The target was a bacterial DNA/pantothenate metabolism flavoprotein C-terminal domain-containing protein.

Target sequence: MKKILITAGPTREKIDPVRFISNFSTGRLGYLLAELAKKKGFGVILITGPTSLKPPKGIKIIYIESAKELKKEVLKYIGRVDCLIMAAAVGDYRPRKIERNKIKSKKKLLLSLVRNPDILKQAGKKKRKNQVFVGFALETENFLPNGLKKMTEKNLDFLVLNNPGFFGEAKERKMVKLIDKKGNLINLSSLSKKQIAKKILDEVENYLGK

Starting minibinder: MSDDPIELDFEIYDDDENLLDVVLVTIDPRTGEVSWEISELVELELVGAKAKVYPNGDIDLQLNMEPVQ

Predicted complex (target, then binder):
Amino acid sequence: MKKILITAGPTREKIDPVRFISNFSTGRLGYLLAELAKKKGFGVILITGPTSLKPPKGIKIIYIESAKELKKEVLKYIGRVDCLIMAAAVGDYRPRKIERNKIKSKKKLLLSLVRNPDILKQAGKKKRKNQVFVGFALETENFLPNGLKKMTEKNLDFLVLNNPGFFGEAKERKMVKLIDKKGNLINLSSLSKKQIAKKILDEVENYLGK
Amino acid sequence: MSDDPIELDFEIYDDDENLLDVVLVTIDPRTGEVSWEISELVELELVGAKAKVYPNGDIDLQLNMEPVQ
Repeated sequence: MKKILITAGPTREKIDPVRFISNFSTGRLGYLLAELAKKKGFGVILITGPTSLKPPKGIKIIYIESAKELKKEVLKYIGRVDCLIMAAAVGDYRPRKIERNKIKSKKKLLLSLVRNPDILKQAGKKKRKNQVFVGFALETENFLPNGLKKMTEKNLDFLVLNNPGFFGEAKERKMVKLIDKKGNLINLSSLSKKQIAKKILDEVENYLGK
Repeated sequence: MSDDPIELDFEIYDDDENLLDVVLVTIDPRTGEVSWEISELVELELVGAKAKVYPNGDIDLQLNMEPVQ
């Protein structure tokens, strides 16, 4: 039985007990990936940030909040799976210091922010030859050259490129493309999130020789 | 090293874990220029912001806030 590790949802970085840095991610794609992978007969481990989505049935679920927690769990399980799909929206920054007490409410909030680690790049350094890694990235131009560069840097087999979508353009416009290591590009922009999840898993399944 | 805007969203809760505000902050990594918008429940108004983006990627961010009315 082939095993897939899937990450989903946002990360959330605590500033103090009542303030957080987060991302806009519902986790929907990652949860769809987990559900469809289970239906295809894969063993599934889902590592998820905070979401309002119902947990998938019959799937091992690990709950995290921060990028640091996500990194720990990804690296813990990466050696036990055949495929990694990093569909979580991992925040780029965290506060240098988490305040244990609510910061006294003043008219100023001063934050020193440090970068979170690039979890996918670190996982790529531990990748075995027979594993399949799928990543996601935002791109707005030069999709193929930029995508292939990121795939090389992070040791990926597939990369899903998307723009911020509807909100920066006419609200119904989105861009989603799937790139493999050979530079083949598949346009997924007309597909629903469920159809995109299915296409990703079909490509992974074919690559693994199920 | 990336020219992509730095996007942060801040979630602010009350002591009973009810969401009060969501503030979207965008920082230009080249200039340190900050823009923002409020996307959810509003108890505070952001009246100014400054950022310093360091060569190593670290950021010092200052947000100036006032209560709404």

All structures and outcomes here were computed predictions, and none was confirmed by experiment.

The first mutant changed E to F at position 11, in the binder's first strand, where E11 made a backbone hydrogen bond with target F20. It was predicted to roughly match the starting design, which remained the template (the best design so far). F11 kept that bond and added contacts with target S22, N23 and F24, but binder L8 lost touch with target I21, perhaps cancelling any gain.

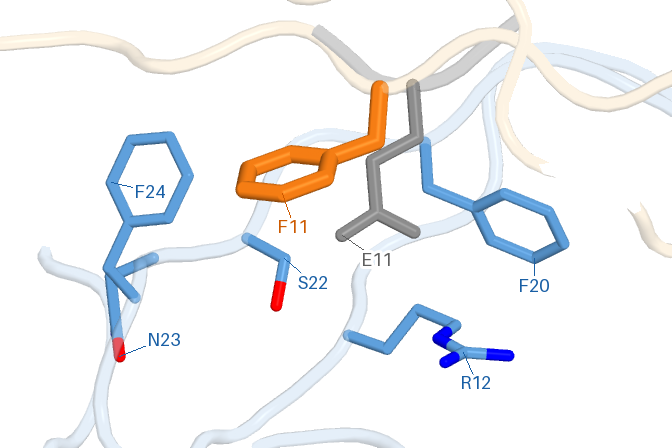
E to F at position 11, with the old side chain gray, the new one orange, and target R12, F20, S22, N23 and F24 blue. Here and below, any dashes link polar atoms that lie close in one sampled model; the discussion ignores those that don't recur across predictions.

Next came D to L at position 9, where the aspartate paired with the backbone of target S22 and lay against S22, N23 and F24. This was predicted to enhance affinity and became the template. L9 kept the same partners, while binder L24 and E37 picked up target F167. A short, charged side chain had probably been a poor neighbor for the target's F24 ring.

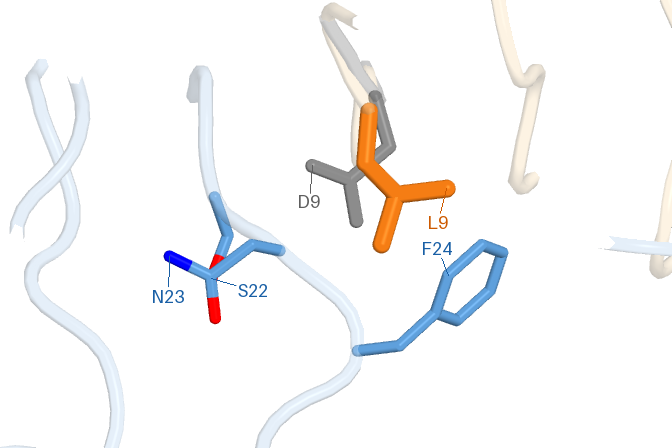
D to L at position 9, with target S22, N23 and F24.

In the fifth strand, M to E at position 65 replaced a residue that bonded to the backbone of target K107 and rested on K108 and L109. The computed outcome was a large decline in binding. E65 kept the backbone bond and formed a salt bridge with target R19, but the packing disappeared, as did binder D15's bridge to target K102. The new charge pair apparently could not replace methionine's nonpolar contact.

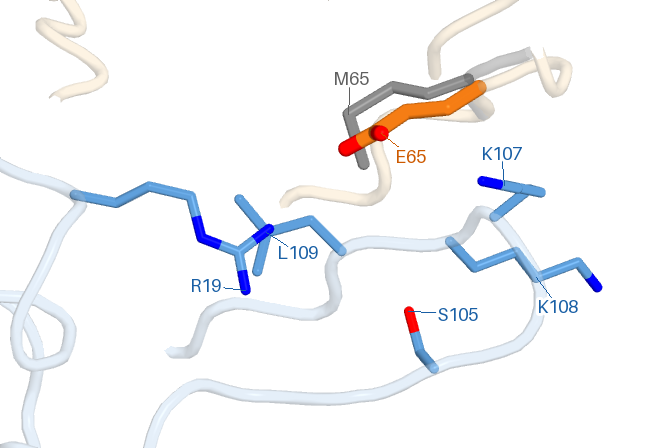
M to E at position 65, with target R19, K107, K108 and L109.

Y to E at position 13 removed a first-strand ring that covered target V18 and F20 and hydrogen-bonded to R12. The predicted effect on binding was unfavorable. E13 bridged to R12 and retained both the F20 contact and the backbone bond with V18, but no longer packed against V18. The contacts with target F167 also went. This patch seemed to prefer a broad ring to a charge.

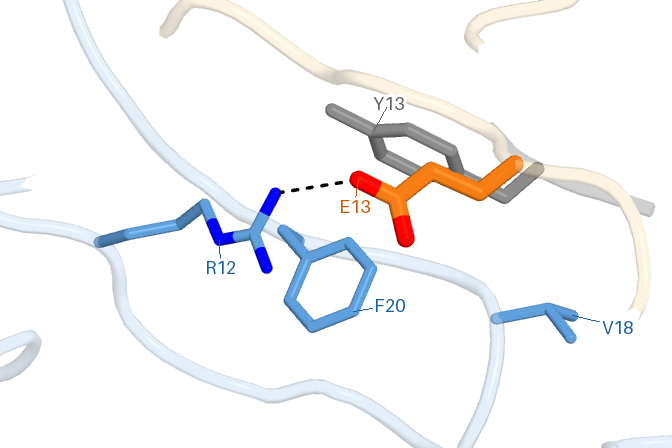
Y to E at position 13, with target R12, V18 and F20.

One mutant combined I to F at position 12 with E to G at position 17. Binder I12 leaned on target R19, while E17, in a loop, had no steady partner. With both introduced, the modelled interaction strengthened, and the pair entered the template. F12 reached target L109 as well as R19, and G17 stayed clear of the interface. The larger ring may have helped, but neither change was tried alone.

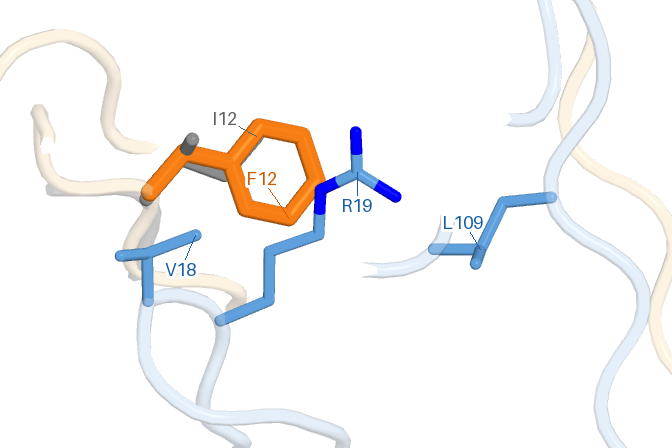
I to F at position 12, with target V18, R19 and L109.

M to P at position 65 altered the residue then lying along target K107, K108 and L109. I rated it a predicted loser for binding. P65 only grazed K107 and L109, the backbone bond with K107 was gone, and binder F12 slipped off L109. Proline lacks an amide hydrogen and methionine's reach, which probably loosened this end of the strand.

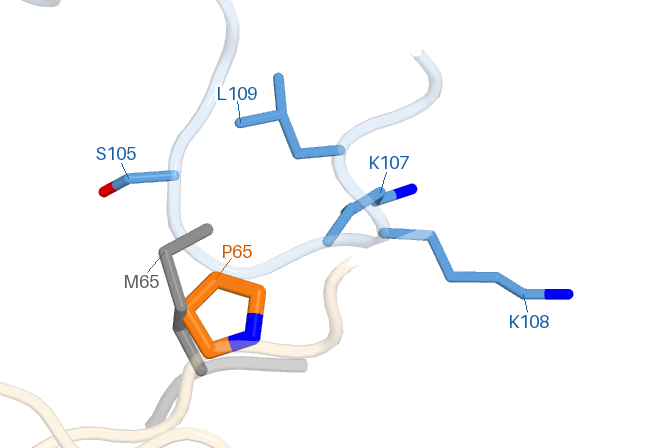
M to P at position 65, with target K107, K108 and L109.

L to W at position 8 came together with Y to I at position 13. Binder L8 had touched target I21 and Y93, and Y13 had covered target V18 and F20. The template was predicted to be the better binder by far. The mutant could not be placed reliably on the target, so contacts offered no explanation and neither change could be singled out.

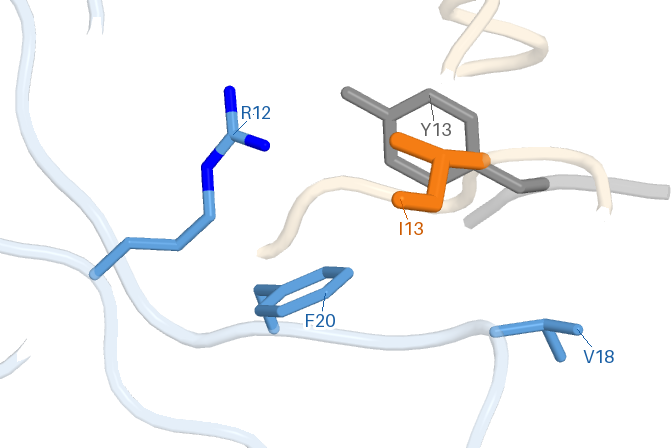
Y to I at position 13, with target R12, V18 and F20.

D to A at position 15 changed a loop residue that formed a salt bridge with target K102. It was predicted to roughly preserve affinity, and the template stayed. A15 lost the bridge and merely brushed target V18. That charge pair probably contributed little, as is common where water competes for the charges.

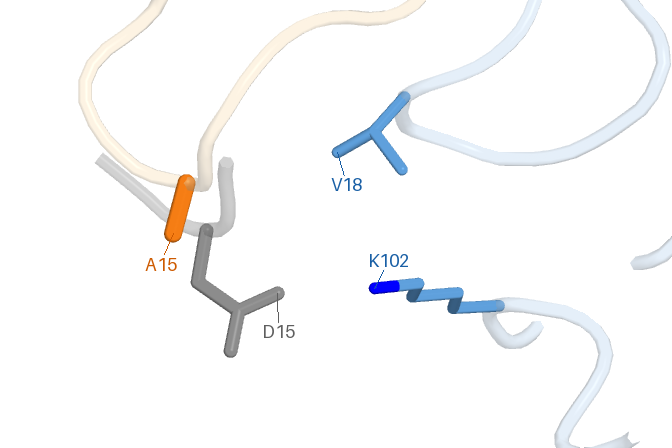
D to A at position 15, with target V18 and K102.

Back in the fifth strand, L to E at position 63 replaced a leucine that met target L109 through both a backbone bond and its side chain. The result was a steep decline in predicted binding. No dependable bound arrangement emerged, though a carboxylate would plausibly have been costly against the target's leucine.

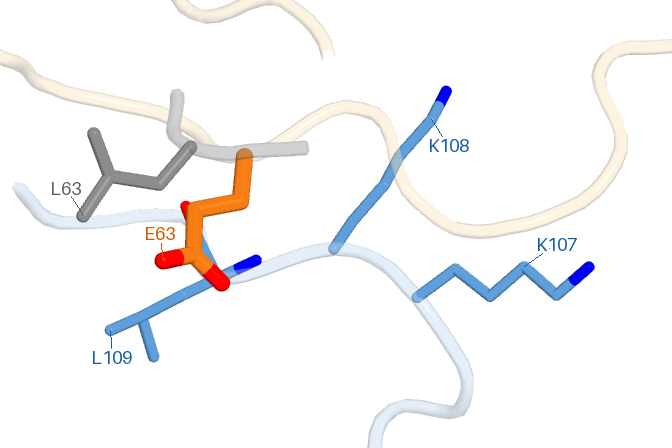
L to E at position 63, overlaid on the template's pose, with target K107, K108 and L109.

L to T at position 63 put a small, uncharged residue at that same contact with target L109. The computed verdict on binding was strongly unfavorable, again without a trustworthy pose. Charge alone therefore could not explain both mutants, and the position likely needed leucine's nonpolar bulk.

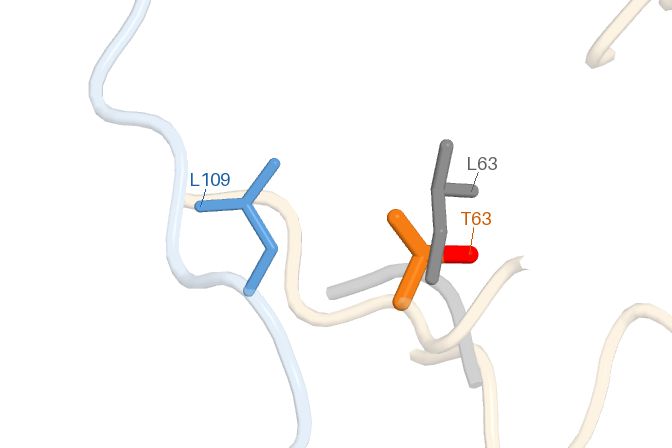
L to T at position 63, with target L109.

Another mutant paired E to D at position 11 with D to A at position 15. Binder E11 bonded to the backbone of target F20 and touched S22, while D15 bridged to target K102. Once both were in, the predicted interaction weakened. D11 kept the backbone bond but lost S22, and A15 only skimmed target V18. Since the alanine alone had been neutral, suspicion fell on aspartate, which is shorter than glutamate and less suited to strands.

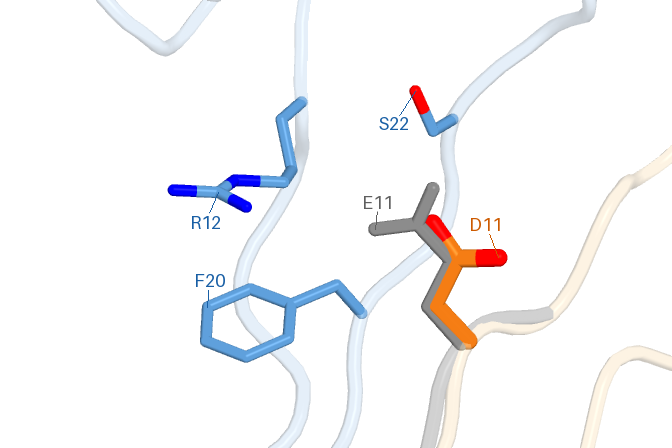
E to D at position 11, with target R12, F20 and S22.

D to F at position 58 swapped out a fifth-strand residue that made a salt bridge with target R96 and touched V114. I counted it a heavy loser for predicted binding. F58 lay against both residues but could not form the bridge, and a new hydrogen bond from binder D60 to target S112 did not compensate. This charge pair appeared to matter much more than the one at position 15.

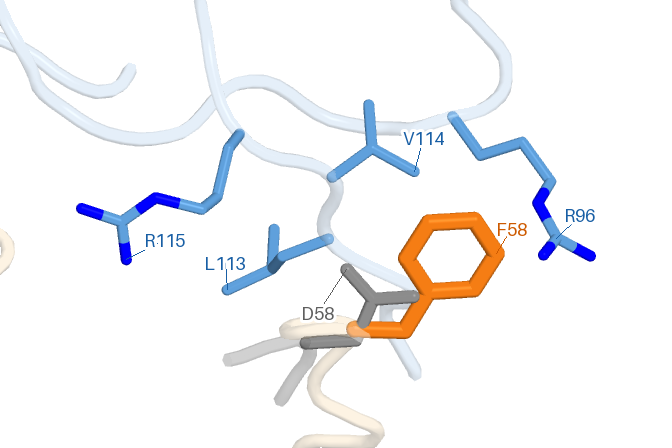
D to F at position 58, with target R96 and V114.

In the third strand, S to I at position 39 changed a serine with no consistent target contact. The mutant was predicted to outperform the template and took its place. I39 settled against target F24, and binder L44 gained target K106, although contacts from binder L8, D58 and M65 to target Y93, V114 and K108, respectively, dropped away. Isoleucine suits strands and probably gave the F24 ring useful nonpolar cover.

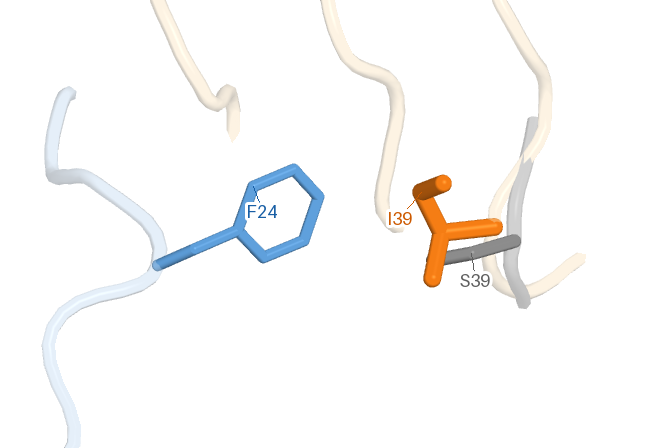
S to I at position 39, with target F24.

I to Q at position 59 replaced a fifth-strand residue that sat against target Y93 and L113 and paired with the L113 backbone. It was predicted to reduce affinity sharply. The bound position became too uncertain to read contacts from, but a polar amide likely suited those hydrophobic neighbors poorly.

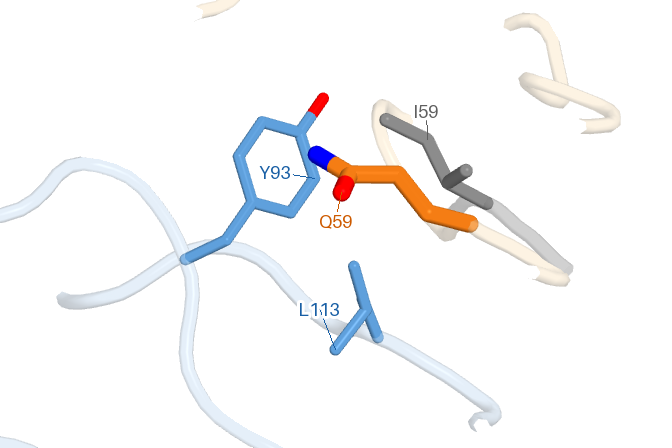
I to Q at position 59, overlaid on the template's pose, with target Y93 and L113.

Further along that strand, Q to Y at position 62 changed a residue touching target K108 and L110. Computed binding showed essentially no change, so the template was kept. Y62 held on to L110 but not K108, suggesting some tolerance for different side chains here.

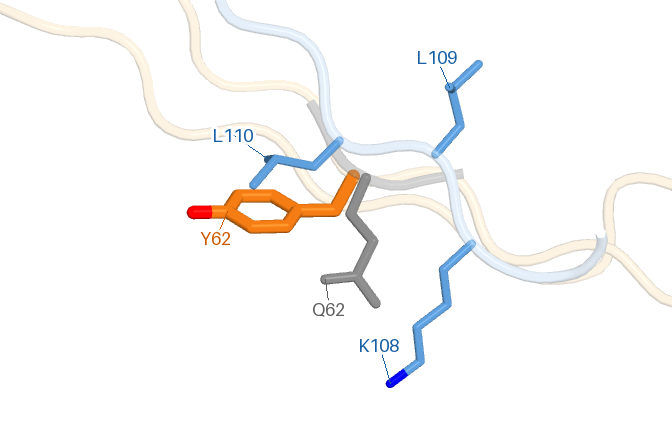
Q to Y at position 62, with target K108, L109 and L110.

L to E at position 8 replaced the first-strand leucine resting on target I21. The prediction for binding came out unfavorable. E8 still touched I21 and gained a hydrogen bond to the backbone of target Y93, but it sat close to target D92. Repulsion between the two acids probably outweighed the new bond.

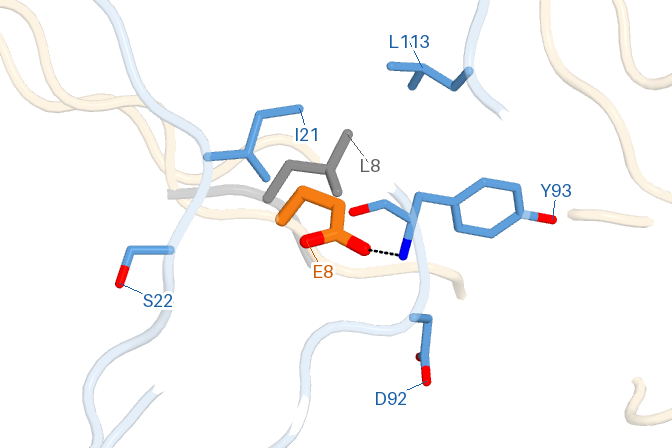
L to E at position 8, with target I21, D92 and Y93.

L to K at position 9 revisited the residue lying across target S22, N23 and F24. With lysine in place, the modelled interaction stayed about as strong, and the template kept its leucine. K9 preserved those contacts and added a hydrogen bond to the N23 backbone. Its long hydrocarbon stem may have stood in for leucine in a way the original aspartate could not.

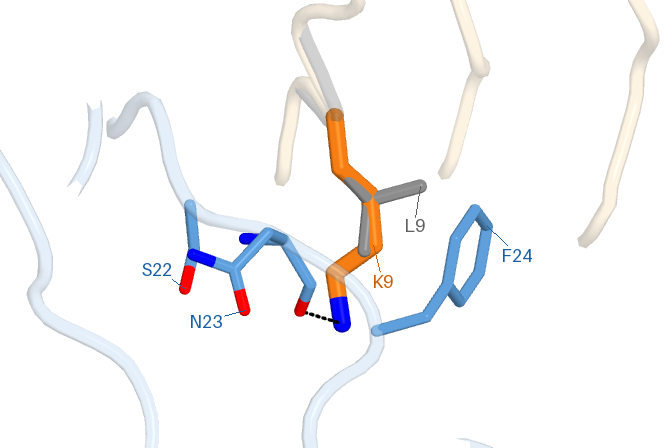
L to K at position 9, with target S22, N23 and F24.

L to M at position 8 was combined with F to A at position 12. Binder L8 had touched target I21, and F12 had spanned target R19 and L109. I called the pair neutral for predicted binding, and it was not carried forward. M8 reached target L113 as well as I21, A12 made only glancing contact with target V18 and R19, and binder M65 regained target K108. Either gains offset losses, or the ring at position 12 mattered little.

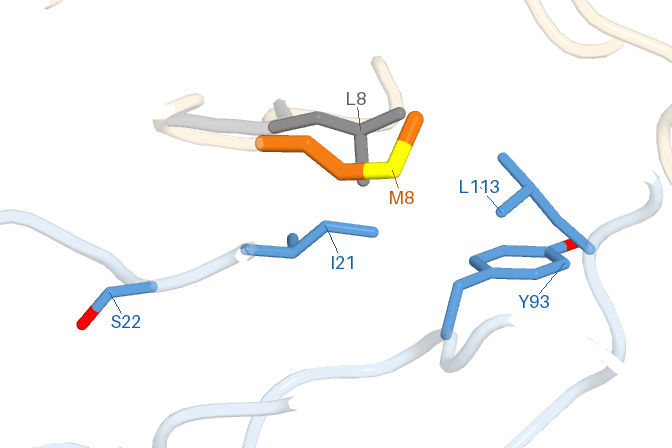
L to M at position 8, with target I21, Y93 and L113.

The best design overall carried L9, F12, G17 and I39. It was predicted to bind far better than the start, with a confidently modelled interface.

Final sequence: MSDDPIELLFEFYDDDGNLLDVVLVTIDPRTGEVSWEIIELVELELVGAKAKVYPNGDIDLQLNMEPVQ

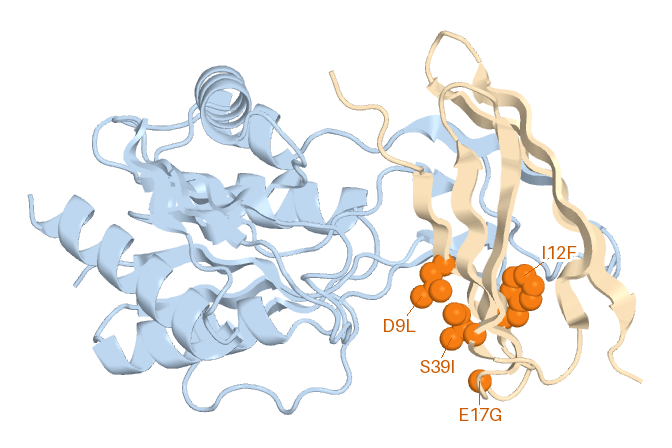
The whole final complex, with the target pale blue, the binder pale orange, and side chains that differ from the start as orange spheres.

The predictions favored a binder that paired backbones with two stretches of the target: binder positions 9, 11 and 13 with target S22, F20 and V18, and positions 59, 61, 63 and 65 with target L113, L111, L109 and K107. In the binder's fifth strand, they favored sizeable nonpolar side chains at 59, 63 and 65, plus an aspartate at 58 facing target R96. Elsewhere they preferred a nonpolar residue at 8, leucine or lysine at 9, tyrosine at 13 over target V18 and F20, and isoleucine at 39 against target F24. Binder F10 and L61 also made hydrophobic contacts but were never varied.

Positions 15 and 62 looked tolerant, and 11 accepted phenylalanine. The changes to avoid, going by the predictions, were acids at 8, 9, 13, 63 and 65, polar replacements at 59 and 63, proline at 65, loss of the salt bridge at 58, and probably aspartate at 11.